Biochemist: The target is a thioredoxin family protein from Microbacteriaceae.

Target sequence: MKLLFFASSFCEPCIQTRAVLDQASTLVPALTIAELDAVSHEAEAERAGIRSTPTVIVLDQDDAEVFRAEGVPTLNQVLVALAKAV

Starting minibinder: NLKKKVKKAYKGFDKAYKDFEKVGEKDVKAAEKARNAAKKYLDAMMELLEDALENGGGEEDFDDTLAELLKDAIVKLNELNELLAEYKAKAAN

The predicted pose of the binder on its target:
């Protein structure tokens, strides 16, 4: 189960999102999180269609996107996304 | 209704997983049965959650107990998927 977290510097909602993702990672140890700075990884952000930060994307085992949230997701939203990806 | 579907799927998952635990991880058929039951249970829970979100039910139906049930099923399904993939790899030799 893979999760892409696009973030940026000086982003208050990104701090809140990181806290939610830390909770999810604790609950589901098999979860792999890649945090990508949207400025430093501009090409990746453009390919993923990132319009704002934070953006959270969950990929299944075939690397297909099963969930996307712009803004701060809830823990329940993340867990539902992981259920789709597993 | 969706709550009834979730309760039914939970009973199937609970039984199949207990049967799997009893015979151990070497029983491929028990693992497959437990994996399929776990998937049905997760699908039912996701359907209930998605319906609640679409119809304005809000987060009250998604308390800490529901989060723990989702987490438990996700972890167990992932473990069963990994175990069955290992069996498939060994059978291919």
């Amino acid at each position: 189960m893979k999760l892409l977290f696009f973030a940026s510097s000086f982003c208050e909602p990104c701090i809140q999102t990181r806290a939610v993702l830390d909770q999810a990672s604790t609950l589901v140890p098999a979860l792999t999180i890649a945090e990508l700075d949207a400025v430093s990884h501009e090409a990746e952000a453009e390919r993923a269609g990132i319009r704002s930060t934070p953006t959270v994307i969950v990929l299944d085992q075939d690397d297909a996107e099963v969930f996307r949230a712009e803004g701060v997701p809830t823990l329940n939203q993340v867990l539902v996304a992981l259920a789709k990806a597993v | 209704n969706l709550k009834k579907k979730v309760k039914k799927a939970y009973k199937g998952f609970d039984k199949a997983y207990k049967d799997f635990e009893k015979v151990g991880e070497k029983d491929v058929k028990a693992a497959e049965k437990a994996r399929n039951a776990a998937k049905k249970y997760l699908d039912a829970m996701m359907e209930l959650l998605e319906d609640a979100l679409e119809n304005g039910g809000g987060e009250e139906d998604f308390d800490d107990t529901l989060a723990e049930l989702l987490k438990d099923a996700i972890v167990k399904l992932n473990e069963l998927n990994e175990l069955l993939a290992e069996y498939k790899a060994k059978a291919a030799n």

Structural biologist: Every structure and binding effect here is computed; none comes from measurement.

Biochemist: In the binder's third helix, Asn78 rests against target Met1 and Val86. In which direction does p.Asn78Met push binding?

Structural biologist: Sharply downward, by prediction, with no reliable pose. A longer, hydrophobic side chain may fit poorly beside the target's chain ends.

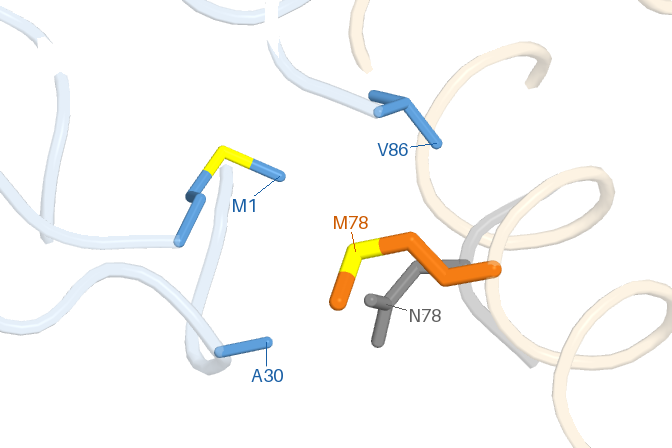
The p.Asn78Met substitution near target Met1 and Val86, with the old side chain gray, the new orange and target residues blue. These views use one predicted model apiece and draw its polar contacts as dashes; the description keeps to bonds found in a majority of the models.

Biochemist: Binder loop residue Phe62 touches target Asn76 and makes a backbone hydrogen bond to it. Ile74, in helix three, meets target Met1, Val28, Leu79, Leu82 and Ala83. Might p.Phe62His with p.Ile74Gln bind more poorly?

Structural biologist: Yes, far poorer binding is expected, and the pose is uncertain. Burying polar glutamine in that hydrophobic patch is probably costly, though histidine could share the blame.

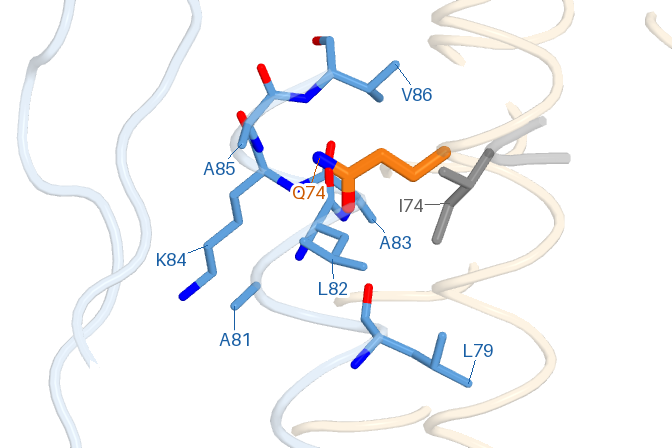
The p.Ile74Gln substitution, laid onto the earlier design's pose, near target Leu79, Leu82 and Ala83.

Biochemist: Binder Asn78 lies against target Met1 and Val86, while Asn81 grazes target Gln61 and Val86. Is p.Asn78Leu with p.Asn81Leu favourable?

Structural biologist: No, predicted to be unfavourable, without a dependable pose. This edge may prefer polar side chains.

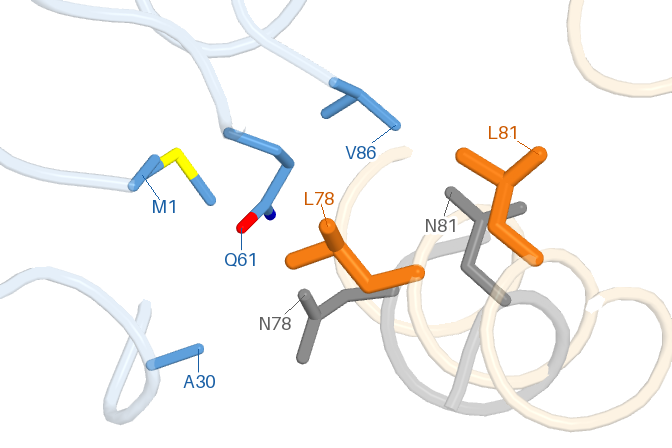
The p.Asn78Leu and p.Asn81Leu substitutions near target Met1, Gln61 and Val86.

Biochemist: Glu50, in the binder's second helix, forms a salt bridge with target Lys84. Which way does p.Glu50His move binding?

Structural biologist: Steeply downward in the prediction, leaving placement unclear. Histidine's ring probably cannot mimic a flexible arm with a polar tip.

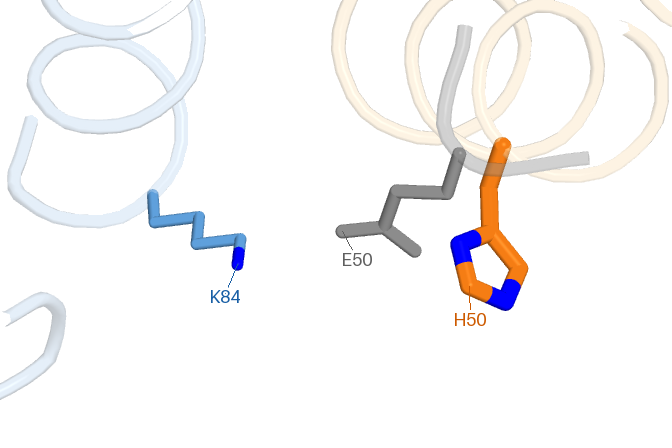
The p.Glu50His substitution beside target Lys84.

Biochemist: Binder Met46, in helix two, contacts target Val80, Ala83 and Lys84; Ala67, in helix three, skims target Asn76 and Leu79. Might p.Met46Arg with p.Ala67Leu weaken binding?

Structural biologist: No, it should bind better, and becomes the reference, the design to beat. Arg46 lies along target Ala83 and Lys84, and Leu67 reaches target Asn76. Extra packing may help, but neither substitution can be credited alone.

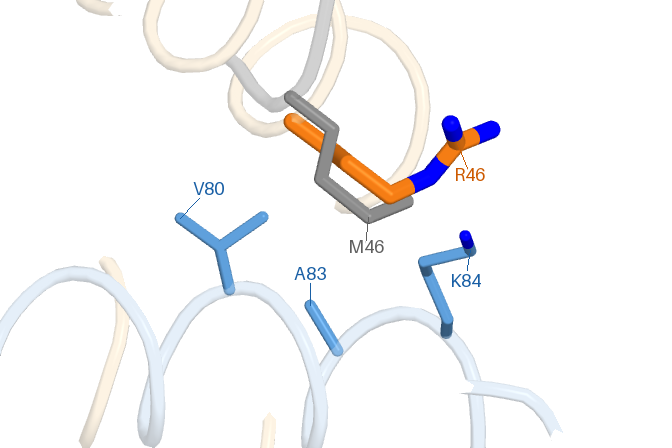
The p.Met46Arg substitution beside target Val80, Ala83 and Lys84.

Biochemist: Binder Phe62 touches target Asn76, and Ile74 now meets target Met1, Val28, Leu82, Ala83 and Val86. Is p.Phe62Met with p.Ile74Val helpful?

Structural biologist: No, strongly unfavourable by prediction, with no trustworthy pose. Both remain hydrophobic, so the ring's shape or isoleucine's extra carbon may matter.

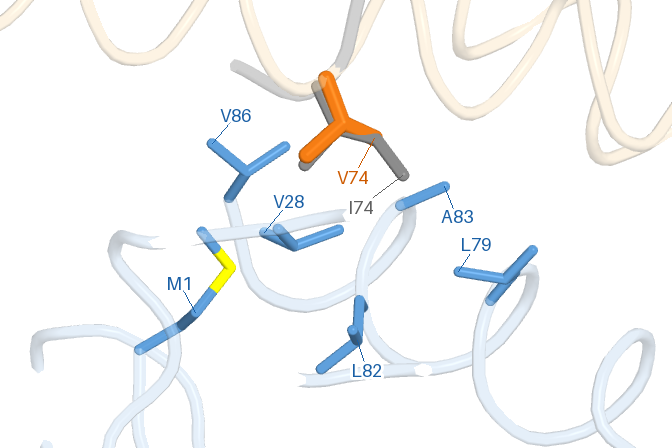
The p.Ile74Val substitution among target Met1, Val28, Leu82, Ala83 and Val86.

Biochemist: In this reference, binder Glu50 leans on target Val80. Where does p.Glu50Tyr take binding?

Structural biologist: Downward, as modelled, and the pose is unresolved. This reference shows no salt bridge there to lose, so I suspect another poorly fitting ring.

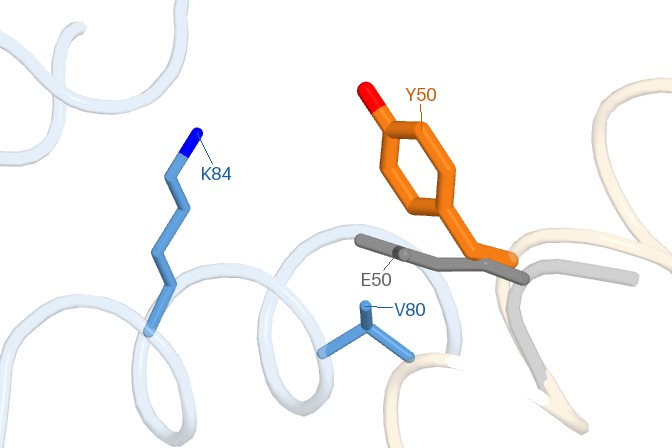
The p.Glu50Tyr substitution near target Val80 and Lys84.

Biochemist: Binder Leu67 contacts target Asn76, and Asn81 brushes target Val86. Might p.Leu67Ser with p.Asn81Met bind less well?

Structural biologist: Yes, much poorer binding is expected, with no settled placement. Serine may weaken the helix, or methionine may suit the edge badly; the effects are inseparable.

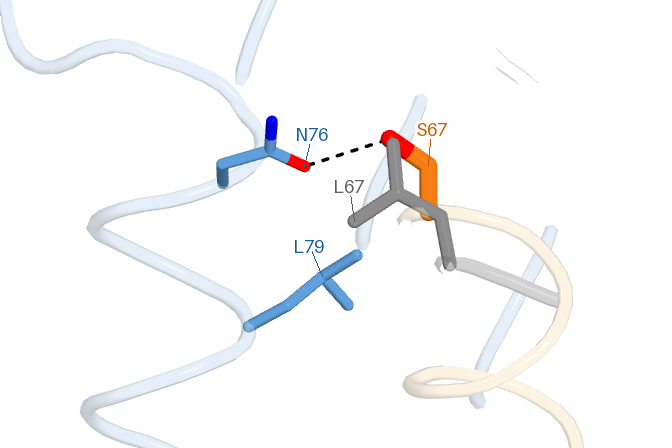
The p.Leu67Ser substitution near target Asn76 and Leu79.

Biochemist: Binder Lys71, in helix three, rests on target Leu27. Is p.Lys71Gln favourable?

Structural biologist: Yes, predicted to be favourable, and it becomes the reference. Gln71 keeps that contact and hydrogen-bonds to Leu27's backbone, while binder Glu50 regains its bridge to target Lys84. An uncharged side chain may sit more comfortably against leucine.

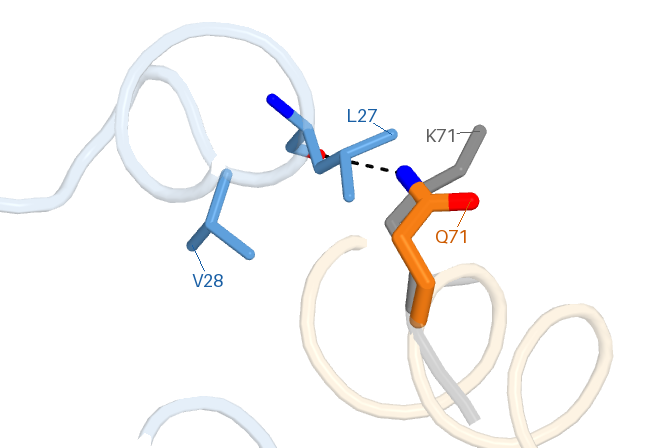
The p.Lys71Gln substitution beside target Leu27 and Val28.

Biochemist: Binder Leu42, in helix two, sits against target Ala83. In which direction does p.Leu42Tyr push binding?

Structural biologist: Far downward, by prediction, with no credible pose. Tyrosine is probably too bulky where the helices approach closely.

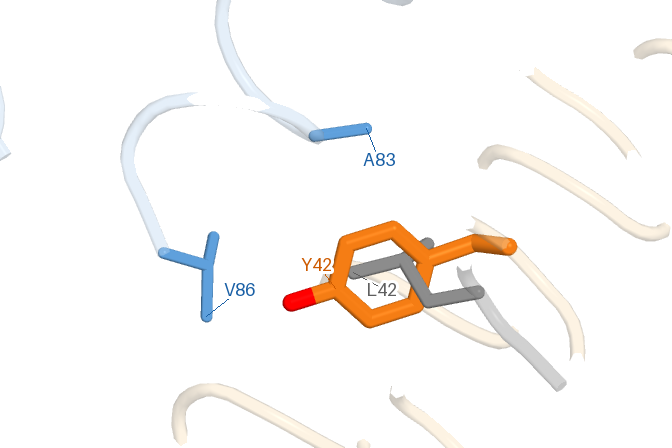
The p.Leu42Tyr substitution near target Ala83 and Val86.

Biochemist: Binder Arg46 touches target Ala83 and Lys84, and Ile74 still occupies the hydrophobic patch around target Leu82. Might p.Arg46Gln with p.Ile74Leu bind more poorly?

Structural biologist: Yes, far poorer binding is expected, and placement is doubtful. The patch may need isoleucine's particular branching, although position 74 never changes alone.

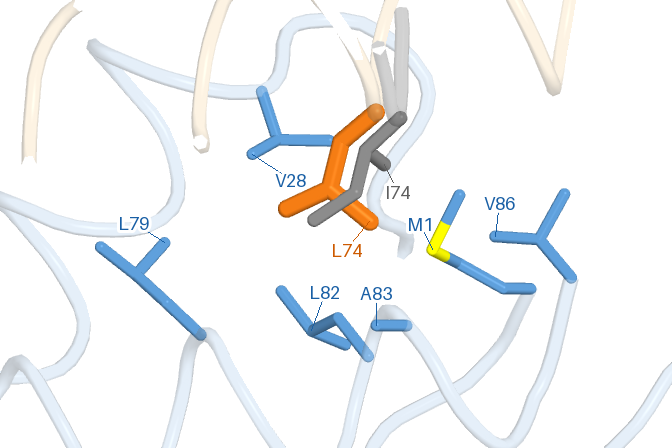
The p.Ile74Leu substitution among target Met1, Val28, Leu82, Ala83 and Val86.

Biochemist: Binder Ala37, in helix two, makes no persistent target contact. Is p.Ala37Lys beneficial?

Structural biologist: Yes, strongly so in the prediction, making it the reference. Lys37 has no lasting contact either. Elsewhere, binder Leu42 gains target Val86, and Leu53 gains target Asn76 and Val80; binder Leu49 leaves target Val80, and Leu67 leaves target Asn76. The effect seems indirect, and the contacts don't reveal its cause.

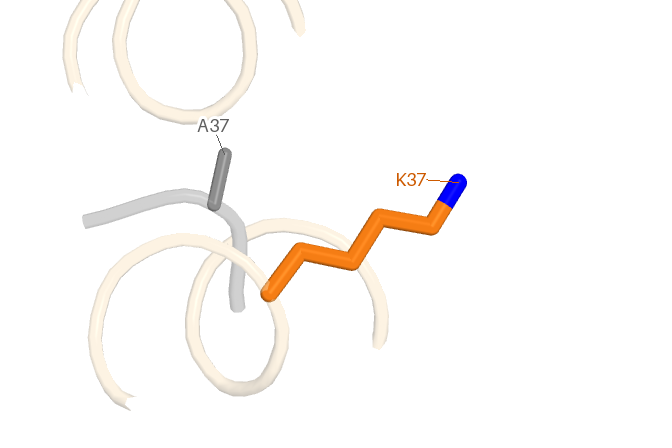
The p.Ala37Lys substitution, with no target residue close enough to draw.

Biochemist: Binder Glu50 touches target Val80 and bridges to Lys84. Leu53, also in helix two, covers target Asn76, Gln77 and Val80. Which way does p.Glu50Asp with p.Leu53Phe move binding?

Structural biologist: Downward, as computed. Asp50 only grazes target Val80 and Lys84, and Phe53 retains just target Gln77. Aspartate seems too short despite its charge, and the ring may fit less closely; either could be responsible.

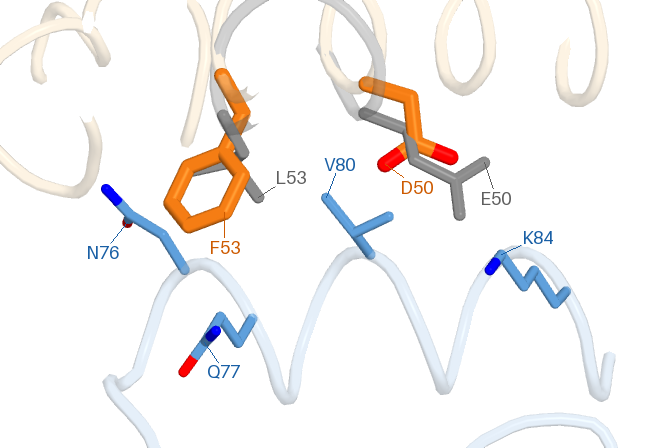
The p.Glu50Asp and p.Leu53Phe substitutions near target Asn76, Gln77, Val80 and Lys84.

Biochemist: Binder Leu67 now touches target Leu79, while Gln71 contacts target Leu27 and bonds to its backbone. Might p.Leu67Ala with p.Gln71Ile weaken binding?

Structural biologist: No, it should bind better, and both carry into the reference. Ala67 skims target Asn76 and Leu79, while Ile71 spans target Leu27 and Leu79. Binder Glu59 gains hydrogen bonds to target Thr74 and Asn76, and Arg46 reaches target Val80, though binder Leu53 loses Val80 and Ile74 loses target Val28. Hydrophobic contact plausibly compensates for the lost backbone bond, but neither substitution is isolated.

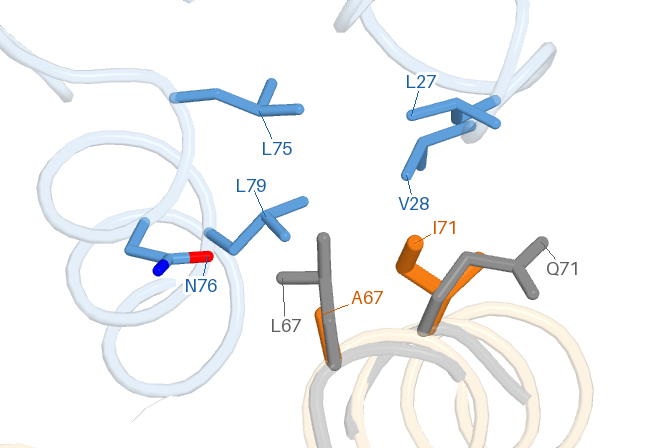
The p.Leu67Ala and p.Gln71Ile substitutions near target Leu27, Asn76 and Leu79.

Biochemist: Binder Phe62 lies against target Asn76 and Val80, with its backbone bond to Asn76. Is p.Phe62Gln favourable?

Structural biologist: No, predicted to be unfavourable. Gln62 keeps no stable contact. Binder Glu59 loses target Thr74 and Leu53 loses target Gln77, although Ile74 recovers target Val28. The phenyl ring probably anchors this loop.

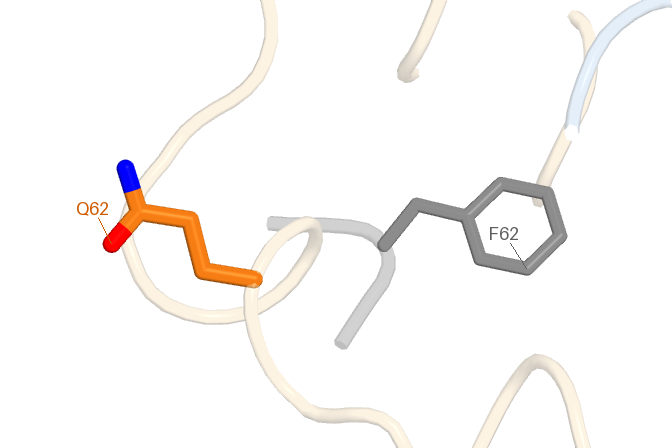
The p.Phe62Gln substitution, with the old binder laid onto the new pose and no target residue close enough to draw.

Biochemist: Binder Arg46 spans target Val80, Ala83 and Lys84; Glu50 touches Val80 and pairs with Lys84. Where does p.Arg46Gly with p.Glu50Gln take binding?

Structural biologist: Essentially nowhere, by prediction, so the reference stays. Gly46 just brushes target Val80, while Gln50 keeps Val80 and hydrogen-bonds to target Lys84. Binder Lys39 gains bonds to the backbone of target Ala83 and Lys84, and Ile74 regains target Val28, but Leu42 loses target Val86. The gains may offset the losses, and reach may matter more than charge at position 50.

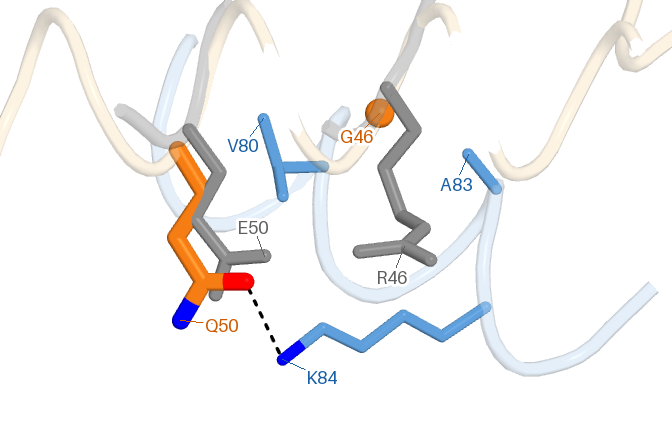
The p.Arg46Gly and p.Glu50Gln substitutions near target Val80, Ala83 and Lys84.

Biochemist: Binder Asp43, in helix two, grazes target Ala83. Might p.Asp43Trp bind more poorly?

Structural biologist: No, binding should be similar, and the reference stands. Trp43 merely skirts target Ala83 and Lys84, so its bulk probably faces solvent.

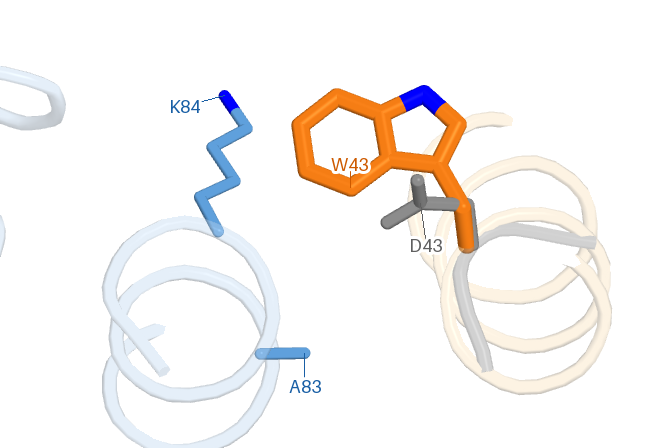
The p.Asp43Trp substitution near target Ala83 and Lys84.

Biochemist: Binder Arg46 still covers target Val80, Ala83 and Lys84. Is p.Arg46Met favourable?

Structural biologist: Neutral, as predicted, so arginine stays. Met46 touches the same residues, suggesting that arginine's charge adds little here.

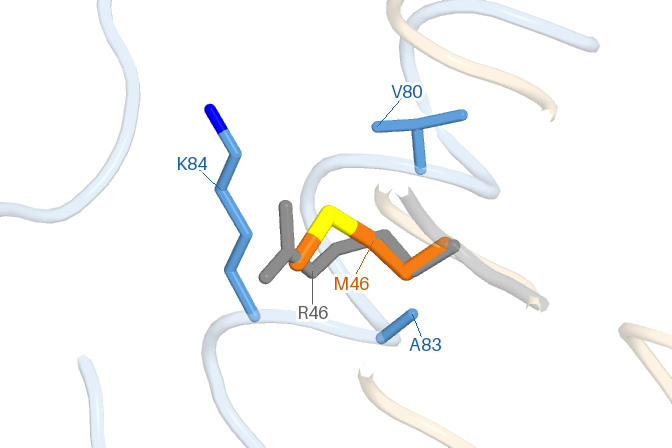
The p.Arg46Met substitution beside target Val80, Ala83 and Lys84.

Biochemist: Which design is best overall?

Structural biologist: The reference from round fourteen, carrying p.Ala37Lys, p.Met46Arg and p.Lys71Ile, with position 67 back to alanine. It is predicted to bind far better than the start, with a confidently modelled interface.

Final minibinder: NLKKKVKKAYKGFDKAYKDFEKVGEKDVKAAEKARNKAKKYLDAMRELLEDALENGGGEEDFDDTLAELLIDAIVKLNELNELLAEYKAKAAN

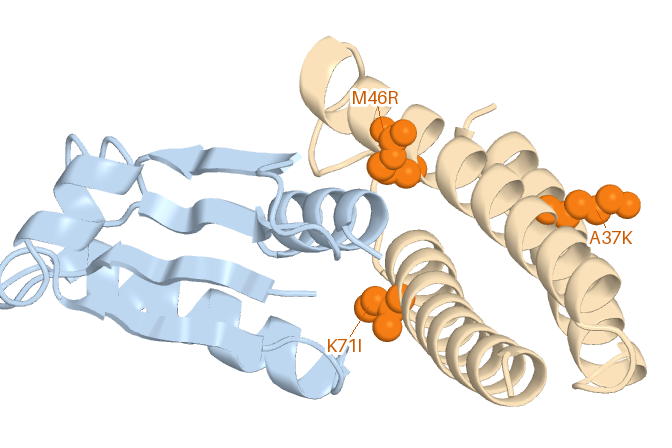
The final complex, with the target pale blue, the binder pale orange and side chains differing from the start as orange spheres.

Biochemist: What does this target want from a binder?

Structural biologist: The predictions favour closely fitted hydrophobic side chains along the target helix from Asn76 to Lys84 and its surroundings. On the binder, that means Ile74 against target Met1, Leu82 and Ala83, Leu42 against target Ala83 and Val86, and an uncharged residue at 71, such as isoleucine, against target Leu27. Binder Leu70 and Leu77 also make contact but are never varied.

Around target Asn76, they favour binder Phe62 and Leu53, with Glu59 supplying hydrogen bonds. Binder position 50 suits a flexible polar arm reaching target Lys84, and 78 suits asparagine. Positions 43 and 46 appear tolerant, and Lys37 helps without steady contact.

They disfavour tyrosine at binder position 42, rings at 50 and hydrophobic replacements at 78. Every variant replacing Phe62 or Ile74 is also predicted to bind worse, even with conservative substitutions, though most of that evidence comes from paired changes.